# Side-chain swaps in a minibinder against an Actinomycetes copper chaperone

Target, a copper chaperone from Actinomycetes, or possibly one domain of it: MGERIERHRRRSAPEDTGHIEENDMTTSTYTVTGMTCGHCASSVKEEVGELAGVTGIEVDVATGLVTVSSENALDPEAVRAAVKEAGYEVTA

Starting minibinder, 65 residues: SKEYLEIARRIIFREIRAIIREAEERVDRLGLGEGIKERIKERLYKILRILIEIVGDIVEILINQ

The target site comprised helical residues His39, Cys40, Ser42, Ser43, Glu46, Glu47, Glu50, Lys84, Glu85 and Ala86, with loop residues Gly34, Thr36, Cys37, Gly87 and Tyr88. The starting binder, the first baseline, could not be placed on the target with confidence. All structures and changes in binding were computed, not measured.

## Variant 1: R9N/R17N

Introduced into this binder, R9N/R17N was a predicted setback for binding. Two arginines on binder helix 1 became shorter, neutral asparagines. Losing positive charge may have mattered against a glutamate-rich target, but neither design docked reliably enough to tell.

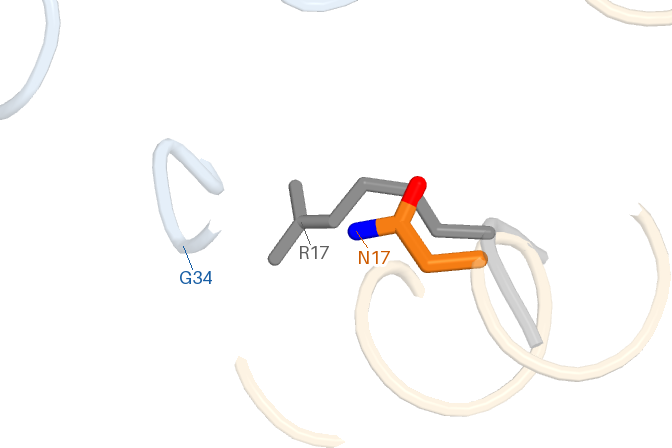
R17N near target Gly34, with the old binder laid onto the new pose; the old side chain is gray, the new one orange and the target blue. These views use one predicted model apiece and draw its polar contacts as dashes; only those that persist from model to model count as bonds in the text.

## Variant 2: R10K/L48Y

From what the model said, R10K/L48Y likely diminished binding. The binder kept a positive charge on helix 1 and gained a bulky aromatic ring on helix 2. No trustworthy contacts were available to explain the loss.

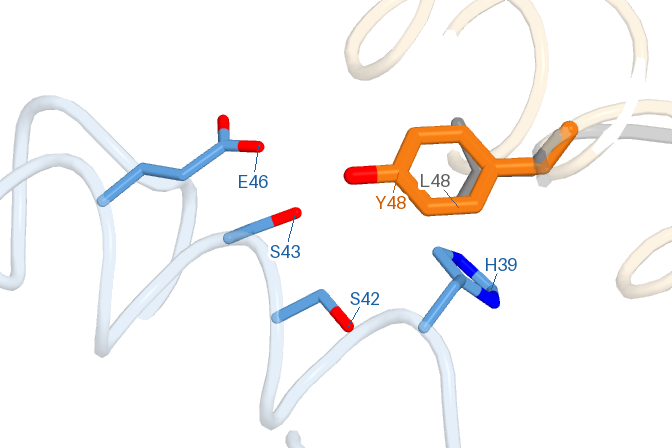
L48Y with target His39, Ser42, Ser43 and Glu46, the old binder laid onto the new pose.

## Variant 3: F13L/I52T

F13L/I52T was predicted to make the binder bind worse. It removed an aromatic ring from helix 1 and put a smaller, polar residue on helix 2. Reduced hydrophobic surface was a possible cause, though placement remained uncertain.

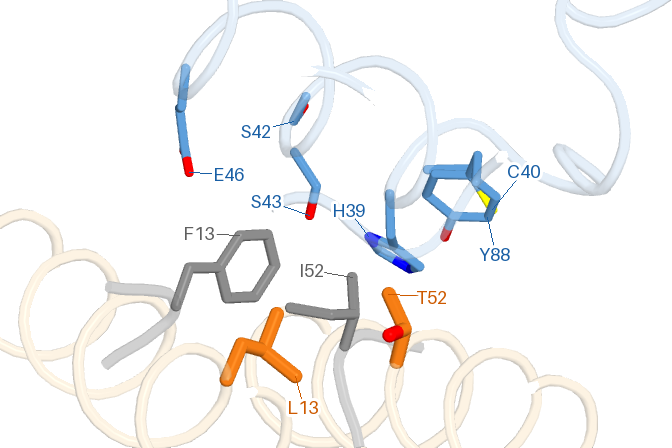
I52T and F13L with target His39, Cys40, Ser42, Ser43, Glu46 and Tyr88.

## Variant 4: F13E/E53L

F13E/E53L on the binder: predicted binding down against the baseline. Helix 1 gained a carboxylate while helix 2 traded one for leucine. Without a dependable pose, contacts offered no explanation, and the starting design stayed the baseline.

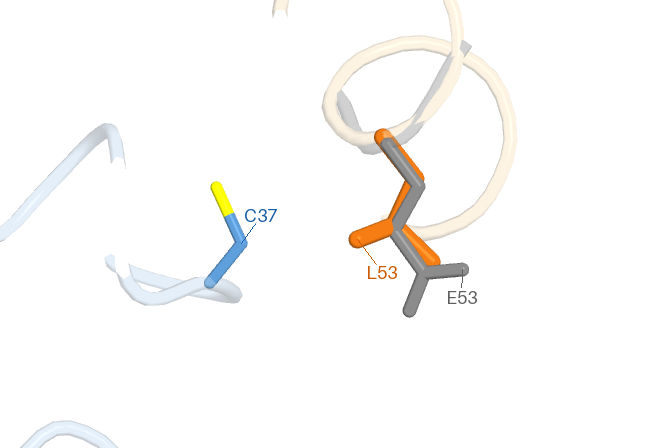
E53L near target Cys37, the old binder laid onto the new pose.

## Variant 5: Y45R/E60D

Introduced together, Y45R/E60D was a predicted improvement for binding, and the binder now had a well-defined position. On its helix 2, Asp60 hydrogen-bonded to target His39, a natural partner for a carboxylate. Binder Arg45 lay against target Lys84 despite their like charges, perhaps because both side chains have long hydrocarbon stems. Neither swap was isolated, and both entered the new baseline.

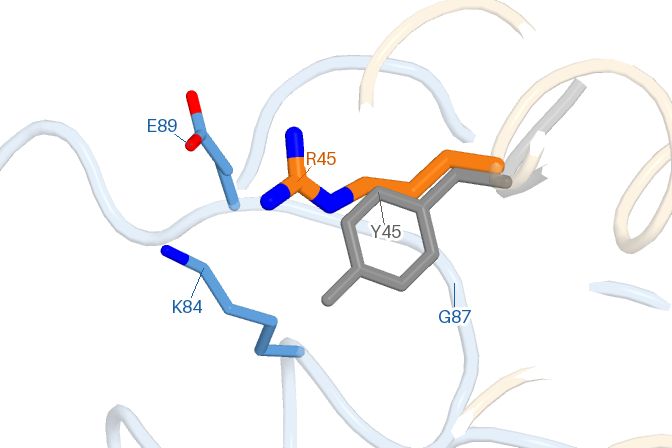
Y45R with target Lys84, Gly87 and Glu89.

## Variant 6: I11R/I52T

According to the model, I11R/I52T likely diminished binding greatly, and the pose became uncertain. Binder Ile11 had made no lasting target contact, whereas Ile52 had rested on target His39 and Ser43. Threonine may have covered that patch poorly, although a charge at position 11 could also have disturbed the binder's own packing.

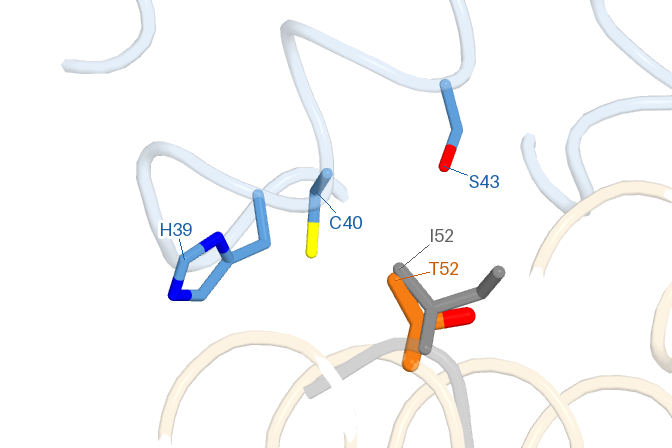
I52T with target His39, Cys40 and Ser43.

## Variant 7: F13L/R14K

F13L/R14K made the binder bind far worse in the prediction. In the baseline, binder Phe13 had covered target Ser43, and binder Arg14 had formed a salt bridge with target Glu50. The variant had no reliable placement. Since lysine preserved the charge, the lost ring was the likelier cause.

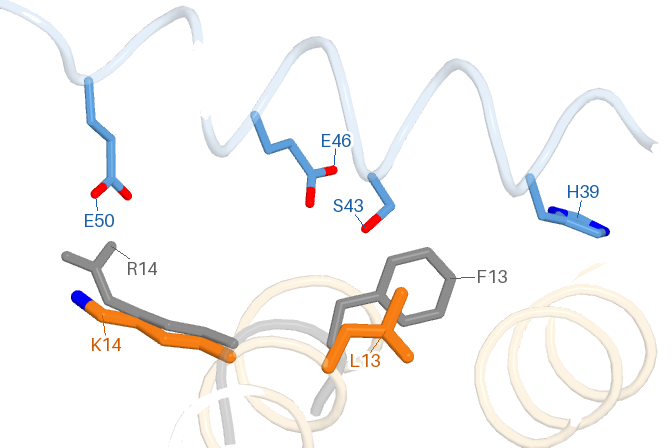
F13L and R14K with target His39, Ser43, Glu46 and Glu50, the variant laid onto the earlier pose.

## Variant 8: L48K/G56D

L48K/G56D on the binder: computed binding sharply down, with docking no longer settled. Binder Leu48 had sat against target Gly87, and the backbone of binder Gly56 had hydrogen-bonded to target His39. Glycine on either side of an interface allows a close approach, so both spots may have lacked room for a charged side chain.

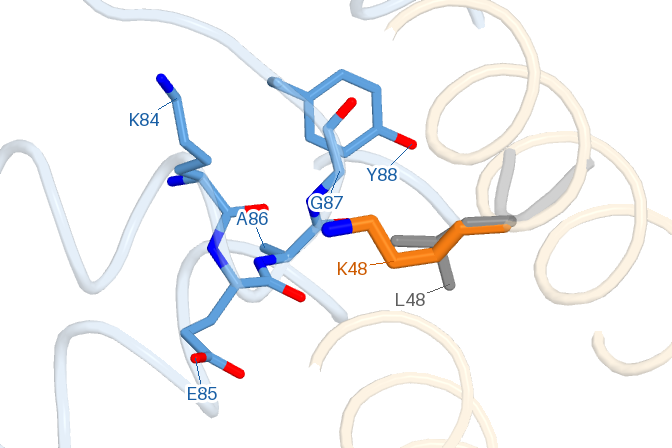
L48K with target Lys84 through Tyr88, the variant laid onto the earlier pose.

## Variant 9: I7M/R10K/R14K/E53I

Introduced into the baseline, I7M/R10K/R14K/E53I was a large predicted improvement. On binder helix 2, Glu53 had hydrogen-bonded to target Thr36 and touched Cys37; Ile53 instead packed against target Cys40, whose sulfur-bearing side chain suits a nonpolar neighbour.

On binder helix 1, Lys14 formed salt bridges with target Glu47 and Glu50, where arginine had reached only Glu50. Binder Lys10 merely grazed target Glu46, against which Arg10 had rested, and position 7 made no consistent contact either way. The changes at 53 and 14 were plausible contributors, but no swap could be credited alone. All four were carried forward.

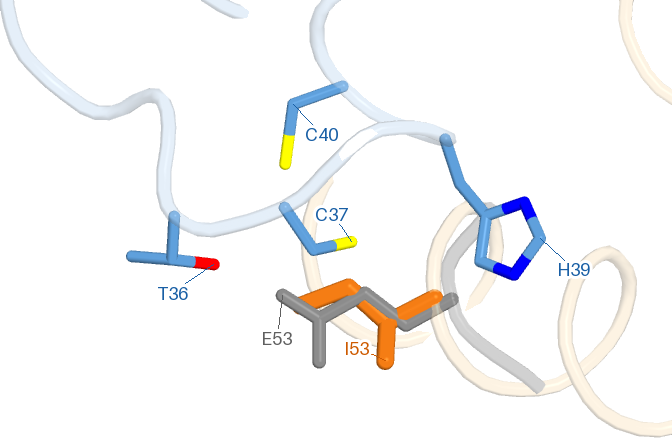
E53I with target Thr36, Cys37, His39 and Cys40.

## Variant 10: F13I/R45Q

From what the model said, F13I/R45Q likely weakened binding severely, leaving no clear pose. Binder Arg45 had leaned on target Lys84 and hydrogen-bonded to its backbone, which the shorter glutamine might not reach. Isoleucine also lacked the flat face that binder Phe13 had offered target Ser43. Either loss could have been responsible.

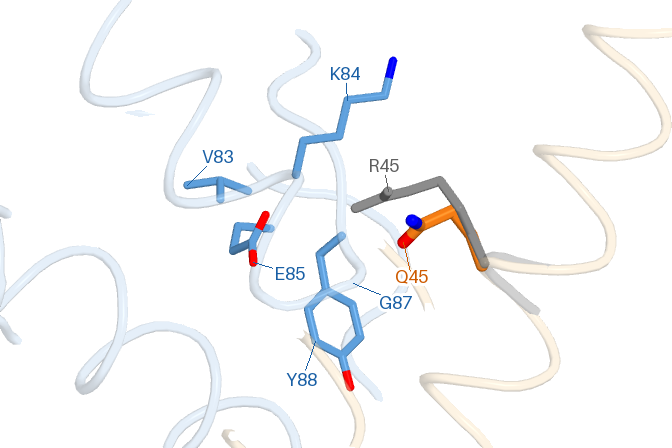
R45Q with target Val83, Lys84, Glu85, Gly87 and Tyr88, the variant laid onto the earlier pose.

## Variant 11: F13L/I61E

F13L/I61E was expected to make the binder bind far worse. Binder Leu13 lost the contact with target Ser43, and new packing between binder Ile52 and target Tyr88 did not rescue the variant. Binder position 61 had no steady partner before or after. This pointed toward a need for the phenylalanine ring, though Glu61 could have acted through charge or folding.

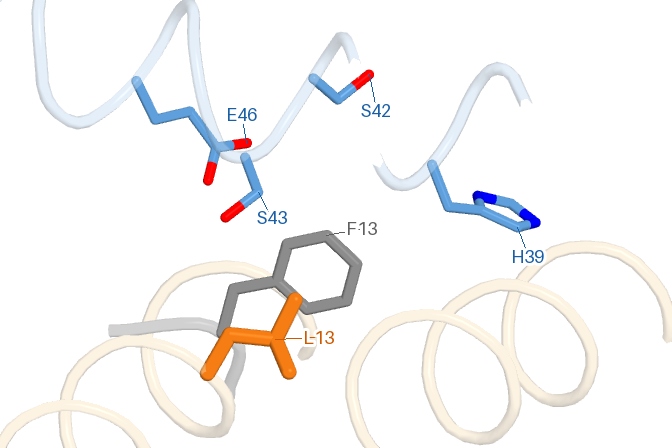
F13L with target His39, Ser42, Ser43 and Glu46.

## Variant 12: K14R/I52T/G56Y/D60S

K14R/I52T/G56Y/D60S on the binder: modelled binding far below the baseline, and placement unresolved. Binder Ile52, Gly56 and Asp60 had all engaged target His39, so shrinking one, enlarging the next and neutralising the last probably disrupted the fit around that histidine. Binder position 14 also reverted to arginine, which earlier had not reached target Glu47.

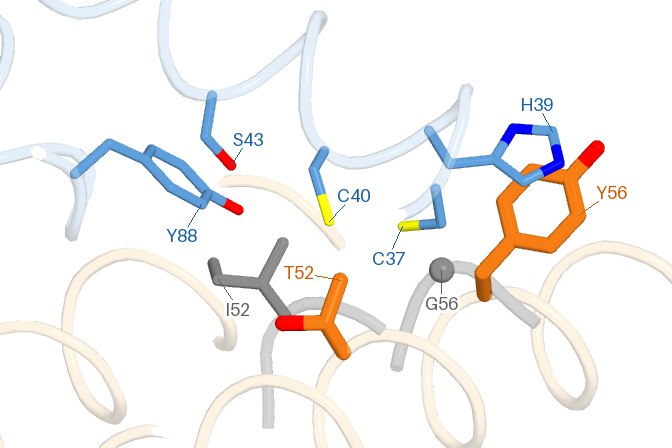
I52T and G56Y with target Cys37, His39, Cys40, Ser43 and Tyr88.

## Variant 13: R9V/R17A

Introduced into this binder, R9V/R17A was a major predicted setback. Binder Arg9 had paired with target Glu46. Binder Arg17 had bridged target Glu46 and Glu47, hydrogen-bonded to Ser43, and packed against Glu47, Glu85 and Ala86. Small nonpolar residues could supply neither the charge nor the reach, which probably explained why docking became unreliable.

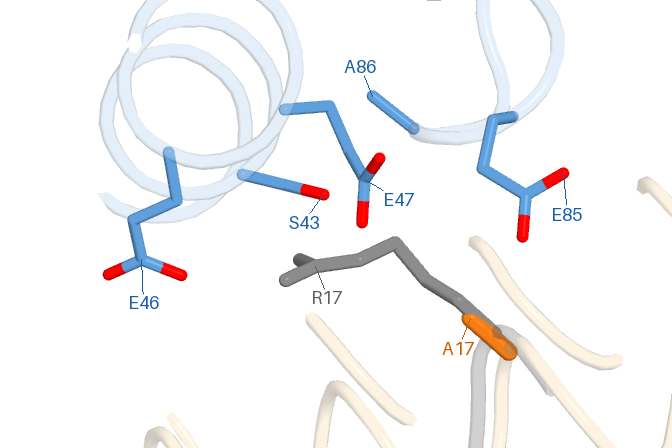
R17A with target Ser43, Glu46, Glu47, Glu85 and Ala86, the variant laid onto the earlier pose.

## Variant 14: K10H/F13H/K14R/E25R

By the model's account, K10H/F13H/K14R/E25R likely diminished binding a great deal, and no firm pose emerged. Binder Lys10 had only brushed target Glu46, and binder Glu25 had lacked a stable target contact. Suspicion therefore fell more on the smaller, polar ring replacing Phe13 over target Ser43, and on replacing the lysine that bridged target Glu47 and Glu50.

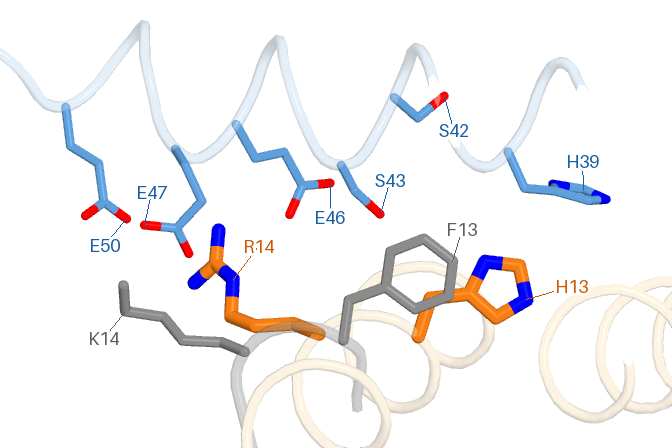
F13H and K14R with target His39, Ser42, Ser43, Glu46, Glu47 and Glu50.

## Variant 15: L48H/R49M

L48H/R49M was computed to make the binder bind much worse, with its position again in doubt. Binder Leu48 and Arg49 had both lain against target Gly87, and Arg49 had also hydrogen-bonded to that glycine's backbone and touched target Tyr88. Methionine cannot donate that bond, and histidine is more polar than leucine, so the fit to this loop probably suffered.

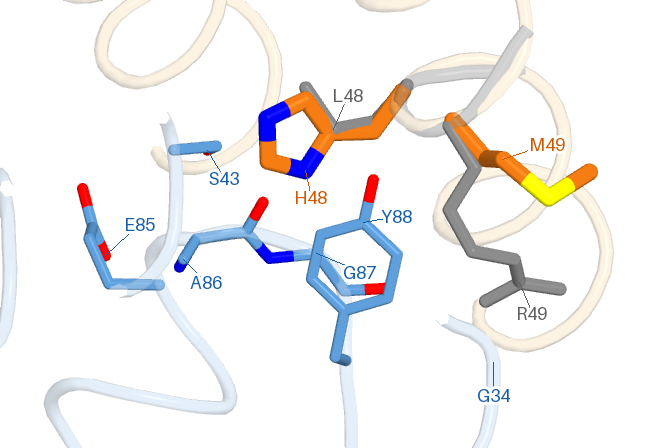
R49M and L48H with target Gly34, Ser43 and Glu85 through Tyr88, the variant laid onto the earlier pose.

## Variant 16: E22R/I50S

E22R/I50S on the binder: predicted binding up against the baseline. Neither position 22 on helix 1 nor position 50 on helix 2 touched the target consistently, before or after, so contacts did not explain the gain. A more positive binder may have suited the acidic target at longer range. Both swaps were kept.

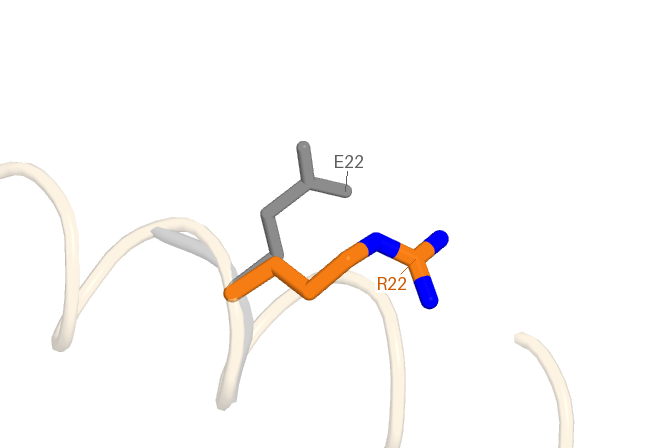
E22R, with no target residue near enough to be drawn.

## The final design and what the target favored

Variant 16 was the best design overall: SKEYLEMARKIIFKEIRAIIRRAEERVDRLGLGEGIKERIKERLRKILRSLIIIVGDIVDILINQ

It carried I7M/R10K/R14K/E22R/Y45R/I50S/E53I/E60D and was predicted to bind far better than the start, with a confidently modelled interface.

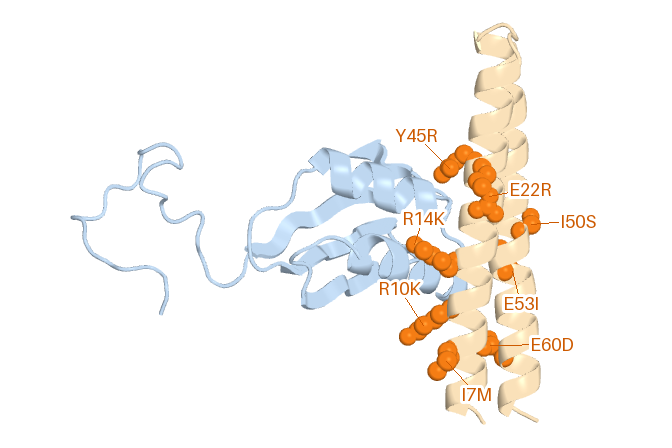
The final complex, with the target pale blue, the binder pale orange and side chains that differ from the start as orange spheres.

On binder helix 1, the predictions favored long, positive side chains facing the target's glutamates: Arg9 for Glu46, Lys14 for Glu47 and Glu50, and Arg17 for Glu46 and Glu47. Binder Arg21, never varied, paired with target Glu85, and binder Phe13 supplied an aromatic face over target Ser43.

On binder helix 2, they favored hydrophobic Leu48, Ile52 and Ile53 against target Gly87, the His39 and Ser43 patch, and Cys40, respectively. Binder Arg45 reached target Lys84, and binder Arg49 donated a hydrogen bond to the target's Gly87 backbone. Target His39 was met by a small residue, binder Gly56, and the hydrogen-bonding Asp57 and Asp60.

The predictions disfavored variants that removed binder arginines 9 and 17, replaced Phe13, shortened Arg45 or Arg49, made Leu48 or Ile52 more polar, or added a side chain at Gly56. Every variant combined swaps, so these preferences remained inferences, best supported where they recurred, as at Phe13 and Ile52.